# Minibinder design against an L7Ae family protein

The target was a ribosomal protein of the L7Ae family from Actinomycetes.

Target sequence: MVRIVRSPDGLIRVDPAAALPGRGAWIHPDAGCVQRARTRRALARAFRNGNVADDVWEDVEELIDTQ

Starting binder: DRAERLYRRILRDARRLGFSPAVRAQFRFYGRRAQRAARTGRRPAAVRRSLGIFDLLARLVRRHSSSPAARRAARLLRELKDAFEERVDEIAAQ

Computed backbone of the complex, before any changes:
Amino acid sequence: MVRIVRSPDGLIRVDPAAALPGRGAWIHPDAGCVQRARTRRALARAFRNGNVADDVWEDVEELIDTQ
Amino acid sequence: DRAERLYRRILRDARRLGFSPAVRAQFRFYGRRAQRAARTGRRPAAVRRSLGIFDLLARLVRRHSSSPAARRAARLLRELKDAFEERVDEIAAQ
């Protein structure tokens, strides 16, 4: 699972080691699951934020590419 | 390049600086990301905001230890953030 966190500074970030403080959400670490979560706006729903930046999704994709 | 030299120094010294494996993994991921983002010159305000991760890592390091090594690590992480911010601004201005 890849953890995504809303940090105390308000920014949504990937959390490669699941150790950053803040409220978290998790995505299965494969390309299909990531694409479905992106298409269905899973992070926007999880964090109640309508604008999850594209760079967060790029970070998720980079993290799963380095498995 | 000051940012790259600091990044490599911190990564090389991670054990001596007291980084847990988790903190080291976070540092390596975001350091590589910062290097790539700075080189593009794109979206400098967004890149600068993302560099706040190094402040978070500095706080994590200090939260788990008050040793002189932890204080040095936190200081170096903040210096790295500053160095990346300077590089981002420098490239965006070209």

All structures and binding outcomes here are computed predictions, with no measurements behind them.

Round 1. The starting binder received F29→I and R43→H. F29, on its second helix, lay against target P16, D59 and L63, while loop residue R43 grazed target D55 and E58. The pair was predicted to be harmful and was dropped. No reliable bound arrangement emerged. Isoleucine, which branches close to the backbone, may have fitted poorly where the flat ring had been.

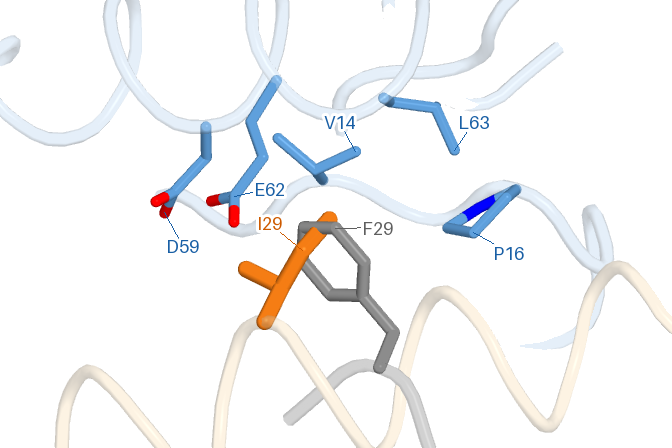
Binder F29→I beside target P16, D59 and L63, with the old side chain gray, the new one orange and target residues blue. Only one of the repeated predictions is pictured each time, with dashes for its possible hydrogen bonds; the text follows the consensus of the predictions, so the two can differ.

Round 2. F29→V shortened the same side chain, while G52→Y and L56→T altered the binder's third helix. There, both old residues brushed target R13, and L56 also skimmed target S7 and P8. This set was predicted to be harmful and was discarded. The binder could not be placed with confidence, perhaps because valine was too short to span target P16 and L63.

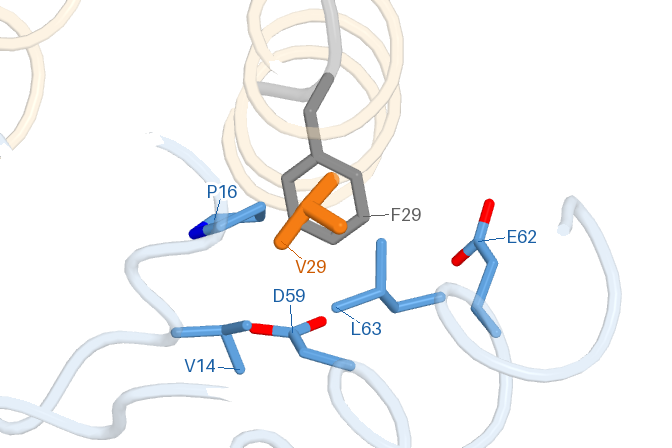
Binder F29→V with target V14, P16, D59 and L63.

Round 3. A22→W and Q26→L accompanied F29→V. Binder A22 had only glancing contact with target A17 and A19, whereas Q26 hydrogen-bonded to target D15 and rested against target P16 and L20. Predicted to be harmful, the combination was not kept. Its contacts were uncertain, but leucine could not have supplied glutamine's side-chain hydrogen bond, which may have compounded the loss of the ring.

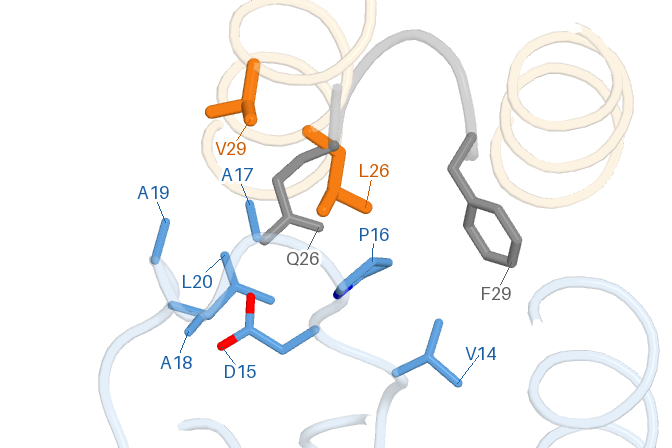
Binder Q26→L and F29→V along target V14 through L20.

Round 4. The replacements were F29→L, R49→E and L60→Y. Binder F29 covered target P16, D59 and L63, R49 grazed target L11 and R13, and L60 leaned on target P21. Together they were predicted to be harmless but no improvement, so the starting design stayed. L29 met target V14, D59 and E62, E49 met target L11, and Y60 met target A19. Binder A22 and Q26 engaged target A17, while R33 lost its packing against target D59. Leucine, hydrophobic and comfortable in a helix, was plausibly a fair substitute for phenylalanine.

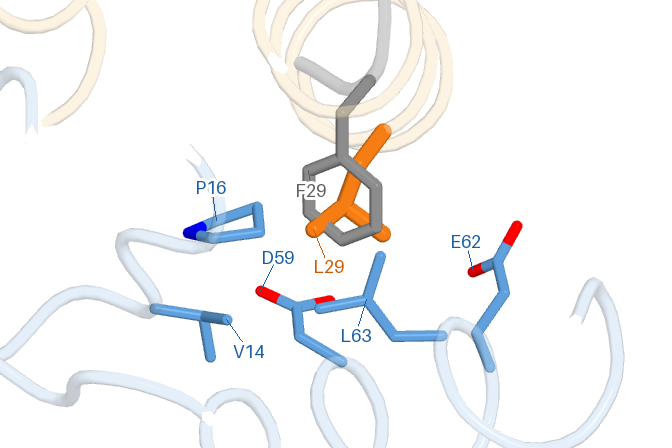
Binder F29→L with target V14, P16, D59 and E62.

Round 5. Y30→L was paired with L60→R. Binder Y30 hydrogen-bonded to the backbone of target V14, and L60 sat against target P21. The result was predicted to be harmful, and neither replacement stayed. No dependable complex was obtained. Losing the tyrosine hydroxyl or putting a charge beside the nonpolar proline could each have contributed.

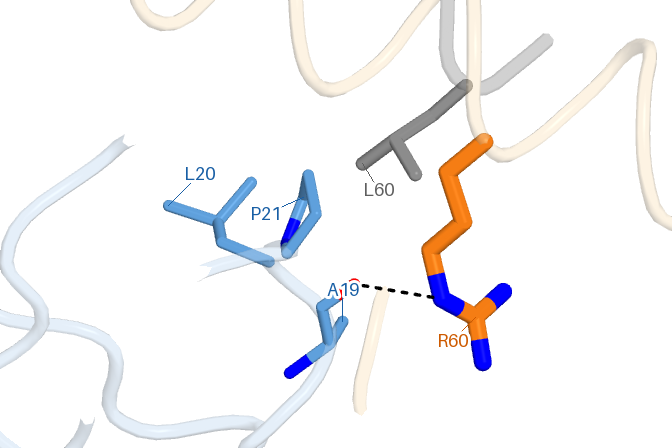
Binder L60→R near target A19, L20 and P21.

Round 6. F29→D came with R49→K and G52→Y, changing the binder's contact with target P16, D59 and L63 and two marginal contacts near target R13. These replacements were predicted to be very harmful and were rejected. The binding geometry was unresolved, but aspartate would probably have been poorly solvated among nonpolar neighbors and repelled by target D59.

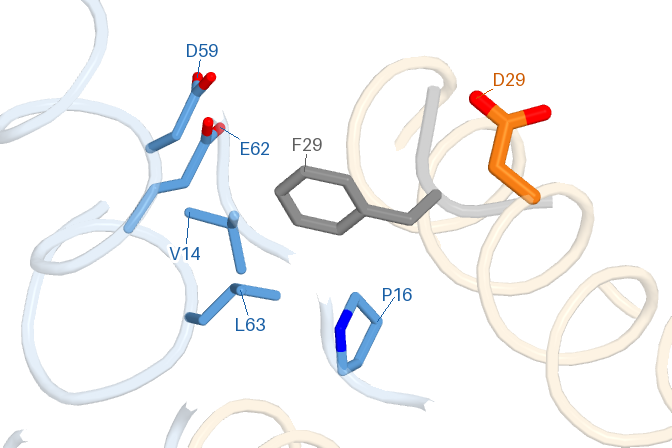
Binder F29→D with target P16, D59, E62 and L63.

Round 7. Q26→Y, F29→R and S50→F were made together. Binder Q26 bonded to target D15 and shared target P16 with F29, while S50 lightly touched target L11 and R13. This set too was predicted to be very harmful and was set aside. No trustworthy placement resulted. Despite the target's nearby acids, arginine may have been ill suited to the nonpolar surface of target P16 and L63.

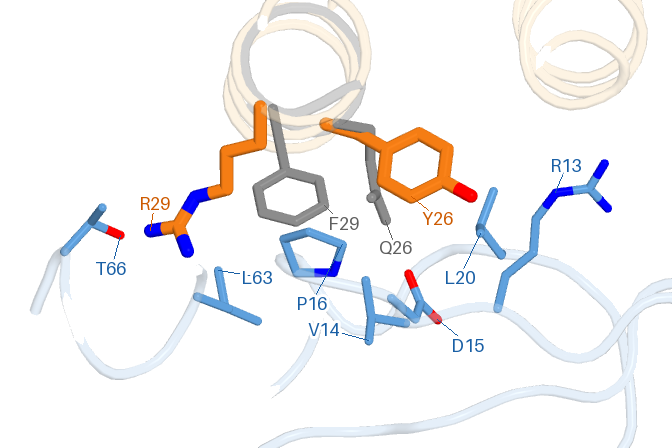
Binder Q26→Y and F29→R, overlaid on the earlier design's pose, near target D15, P16, L20 and L63.

Round 8. Q26→F and F29→T again changed the binder residues facing target D15, P16 and L63. The pair, predicted to be harmful, was abandoned. Its interface remained uncertain. Phenylalanine could not replace the hydrogen bond to target D15, and threonine shared the early branching of isoleucine and valine, a possible common liability at position 29.

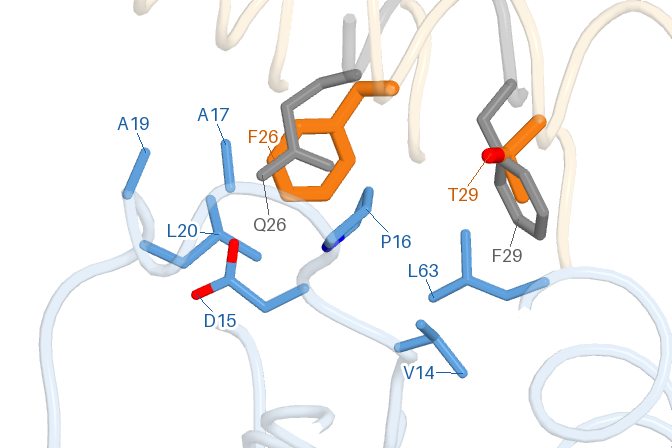
Binder Q26→F and F29→T with target D15, P16, L20 and L63.

Round 9. The binder received R33→L, I53→Y and L56→Y. R33 formed salt bridges with target D55 and D59, I53 nestled against target R13 and L20, and L56 skimmed target S7, P8 and R13. The replacements were predicted to be harmful, leaving the start as the best design so far. Without a credible bound model, lost charge pairing and crowding by the tyrosines were both possible causes.

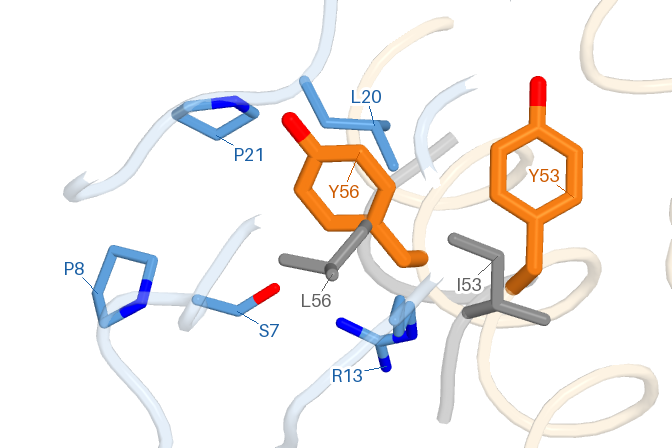
Binder I53→Y and L56→Y near target P8, R13, L20 and P21.

Round 10. A25→K was made alone, at a second-helix alanine that just reached target A17. It was predicted to be very helpful and gave the new best design so far. K25 lay against target P16 and A17. Binder Q26 gained a hydrogen bond to the backbone of target A17 while giving up packing against target D15 and P16, and binder R43 gained a salt bridge to target E58. Lysine's long hydrocarbon stem probably covered the target loop better than a methyl group could, as it showed no salt bridge of its own.

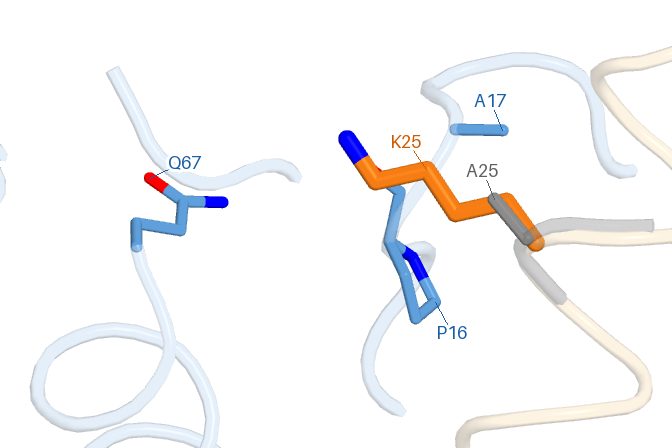
Binder A25→K with target P16, A17 and Q67.

Round 11. A37→R, L56→E and E85→H were added to the K25 design. Binder A37 and E85 had no steady partners on the target, while L56 now rested on target P21. The trio was predicted to be harmful and was not retained. R37 formed salt bridges with target D55, E58 and D59 and bonded to the D55 backbone, but E56 only grazed target S7 and P8, and H85 made no lasting contact. Binder L60 lost target P21, and Q26 traded its bond to target A17 and contact with target L20 for packing against target D15. The losses apparently outweighed the new charge pairs.

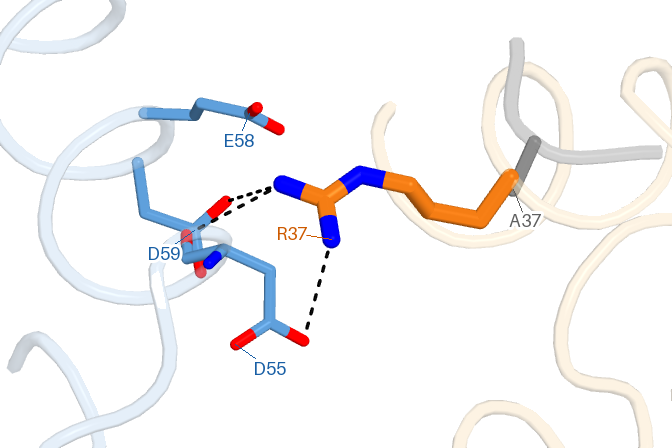
Binder A37→R with target D55, E58 and D59.

Round 12. A37→R and L56→E were tried without E85→H, again replacing an unengaged alanine and the leucine on target P21. The pair was also predicted to be harmful and was dropped. R37 made the same contacts as before, and E56 lay against target P8. Binder L60 again left target P21, and Q26 lost its bond to target A17. Glutamate may have disrupted the nonpolar cover over that proline.

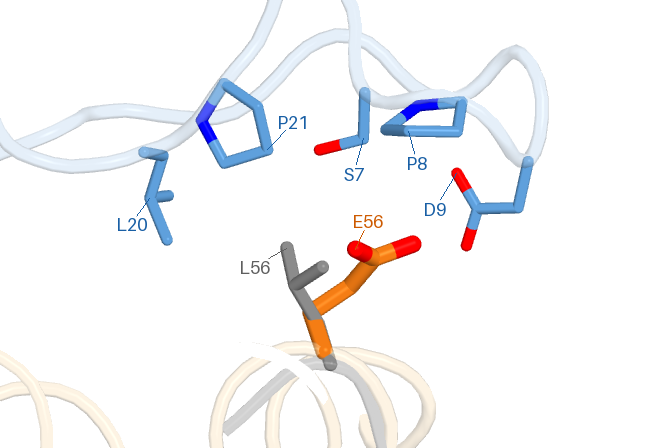
Binder L56→E near target S7, P8, D9 and P21.

Round 13. K25→M, Q26→Y and R43→Y came next. Binder K25 covered target P16 and A17, Q26 bonded to target D15 and A17, and R43 paired with target E58. The changes were predicted to be harmful, so the K25 design remained. M25 kept lysine's partners, Y26 bonded to target D15 and the backbone of target A19 and L20, and Y43 hydrogen-bonded to target E58. Losing the salt bridge, along with binder L60's contact with target P21, may have cost more than the tyrosines supplied.

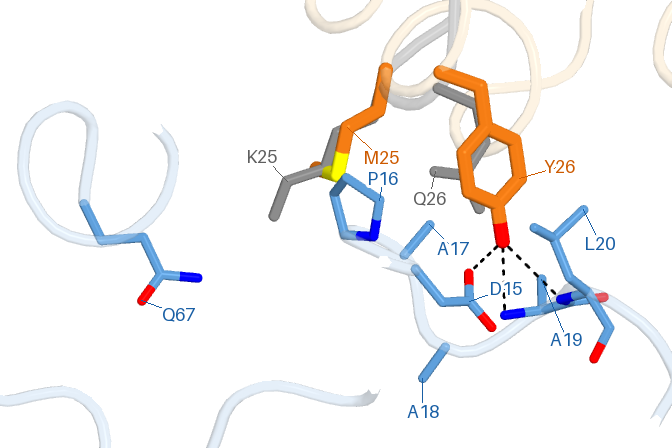
Binder K25→M and Q26→Y along target D15 through L20.

Round 14. L6→V, Q26→N and A37→R were combined. Binder L6 and A37 lacked steady target contacts, while Q26 bonded to target D15 and A17 and touched target L20. Predicted to be helpful, this became the best design so far. The shorter N26 preserved both hydrogen bonds, R37 formed salt bridges with target E58, D59 and E62, and V6 stayed out of contact. Better charge matching was a likely reason, though it was not isolated. The result also pointed to L56→E as the liability in rounds 11 and 12.

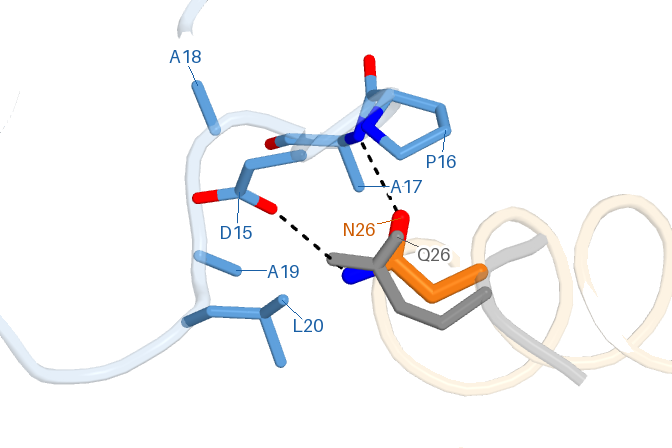
Binder Q26→N with target D15, P16, A17 and L20.

Round 15. K25→V, Y30→K and R33→N altered the binder's second helix. K25 had covered target P16 and A17, Y30 had bonded to the backbone of target V14, and R33 had paired with target D55 and D59. The set was predicted to be very harmful and was discarded. No convincing complex was modelled, probably because several anchors were removed at once.

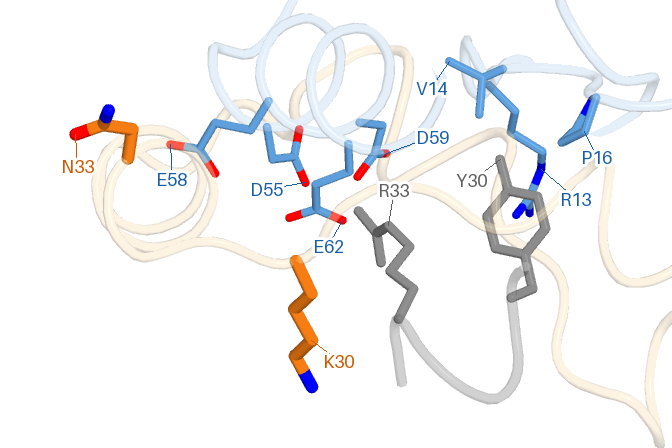
Binder Y30→K and R33→N, overlaid on the earlier design's pose, near target V14, D55 and D59.

Round 16. D1→S and R24→L changed the binder's amino terminus and second helix, at residues with no steady target contact. They were predicted to be helpful, and both were kept. Neither new residue engaged the target, so the contacts did not explain the gain. An effect on the binder's own fold was possible.

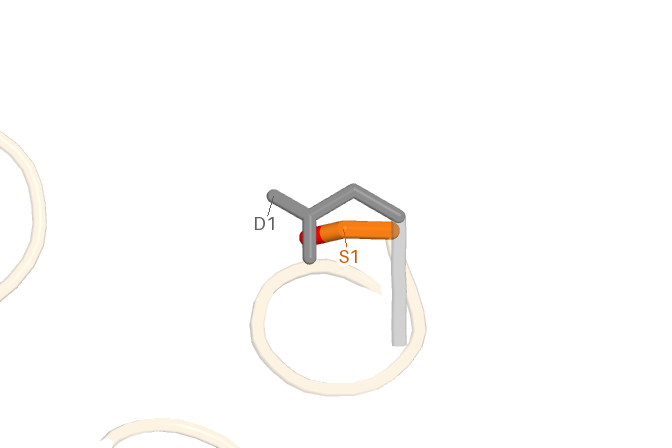
Binder D1→S, with no target residue close enough to be drawn.

The best design overall came from round 16 and carried D1→S, L6→V, R24→L, A25→K, Q26→N and A37→R. It was predicted to be far better than the start, with a confidently modelled interface.

Final binder: SRAERVYRRILRDARRLGFSPAVLKNFRFYGRRAQRRARTGRRPAAVRRSLGIFDLLARLVRRHSSSPAARRAARLLRELKDAFEERVDEIAAQ

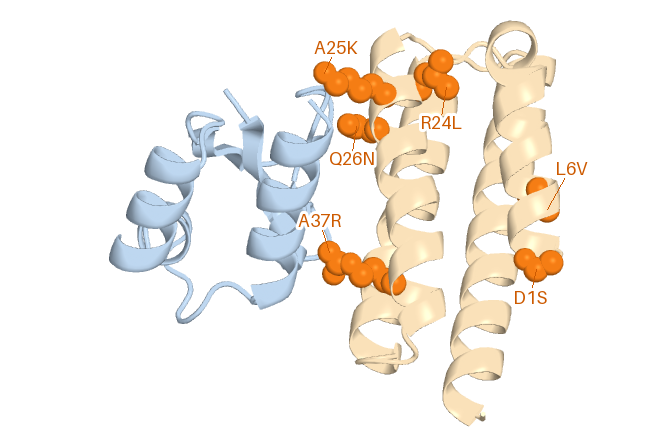
The final complex, with the target pale blue, the binder pale orange and side chains that differ from the start as orange spheres.

The predictions favored a binder whose second helix served two target surfaces. Toward target V14 through A17, they favored lysine's long stem at binder position 25, a hydrogen-bonding amide at 26 and tyrosine at 30. Toward target D55, E58, D59 and E62, they favored arginines at binder positions 33, 36 and 37 and in the loop at 43. Between these surfaces, position 29 suited phenylalanine, with leucine apparently tolerated. On the binder's third helix, the S50 backbone bonded to target R13, while nonpolar I53 and L60 covered target R13, L20 and P21.

The predictions disfavored designs with charged or beta-branched residues at binder position 29, leucine or aromatics at 26, glutamate at 56, or loss of Y30 or R33. These cautions all came from combined replacements, since only A25→K was tested alone. New contacts did not reliably improve predicted binding when they came at the expense of existing ones along the target loop from D15 to P21.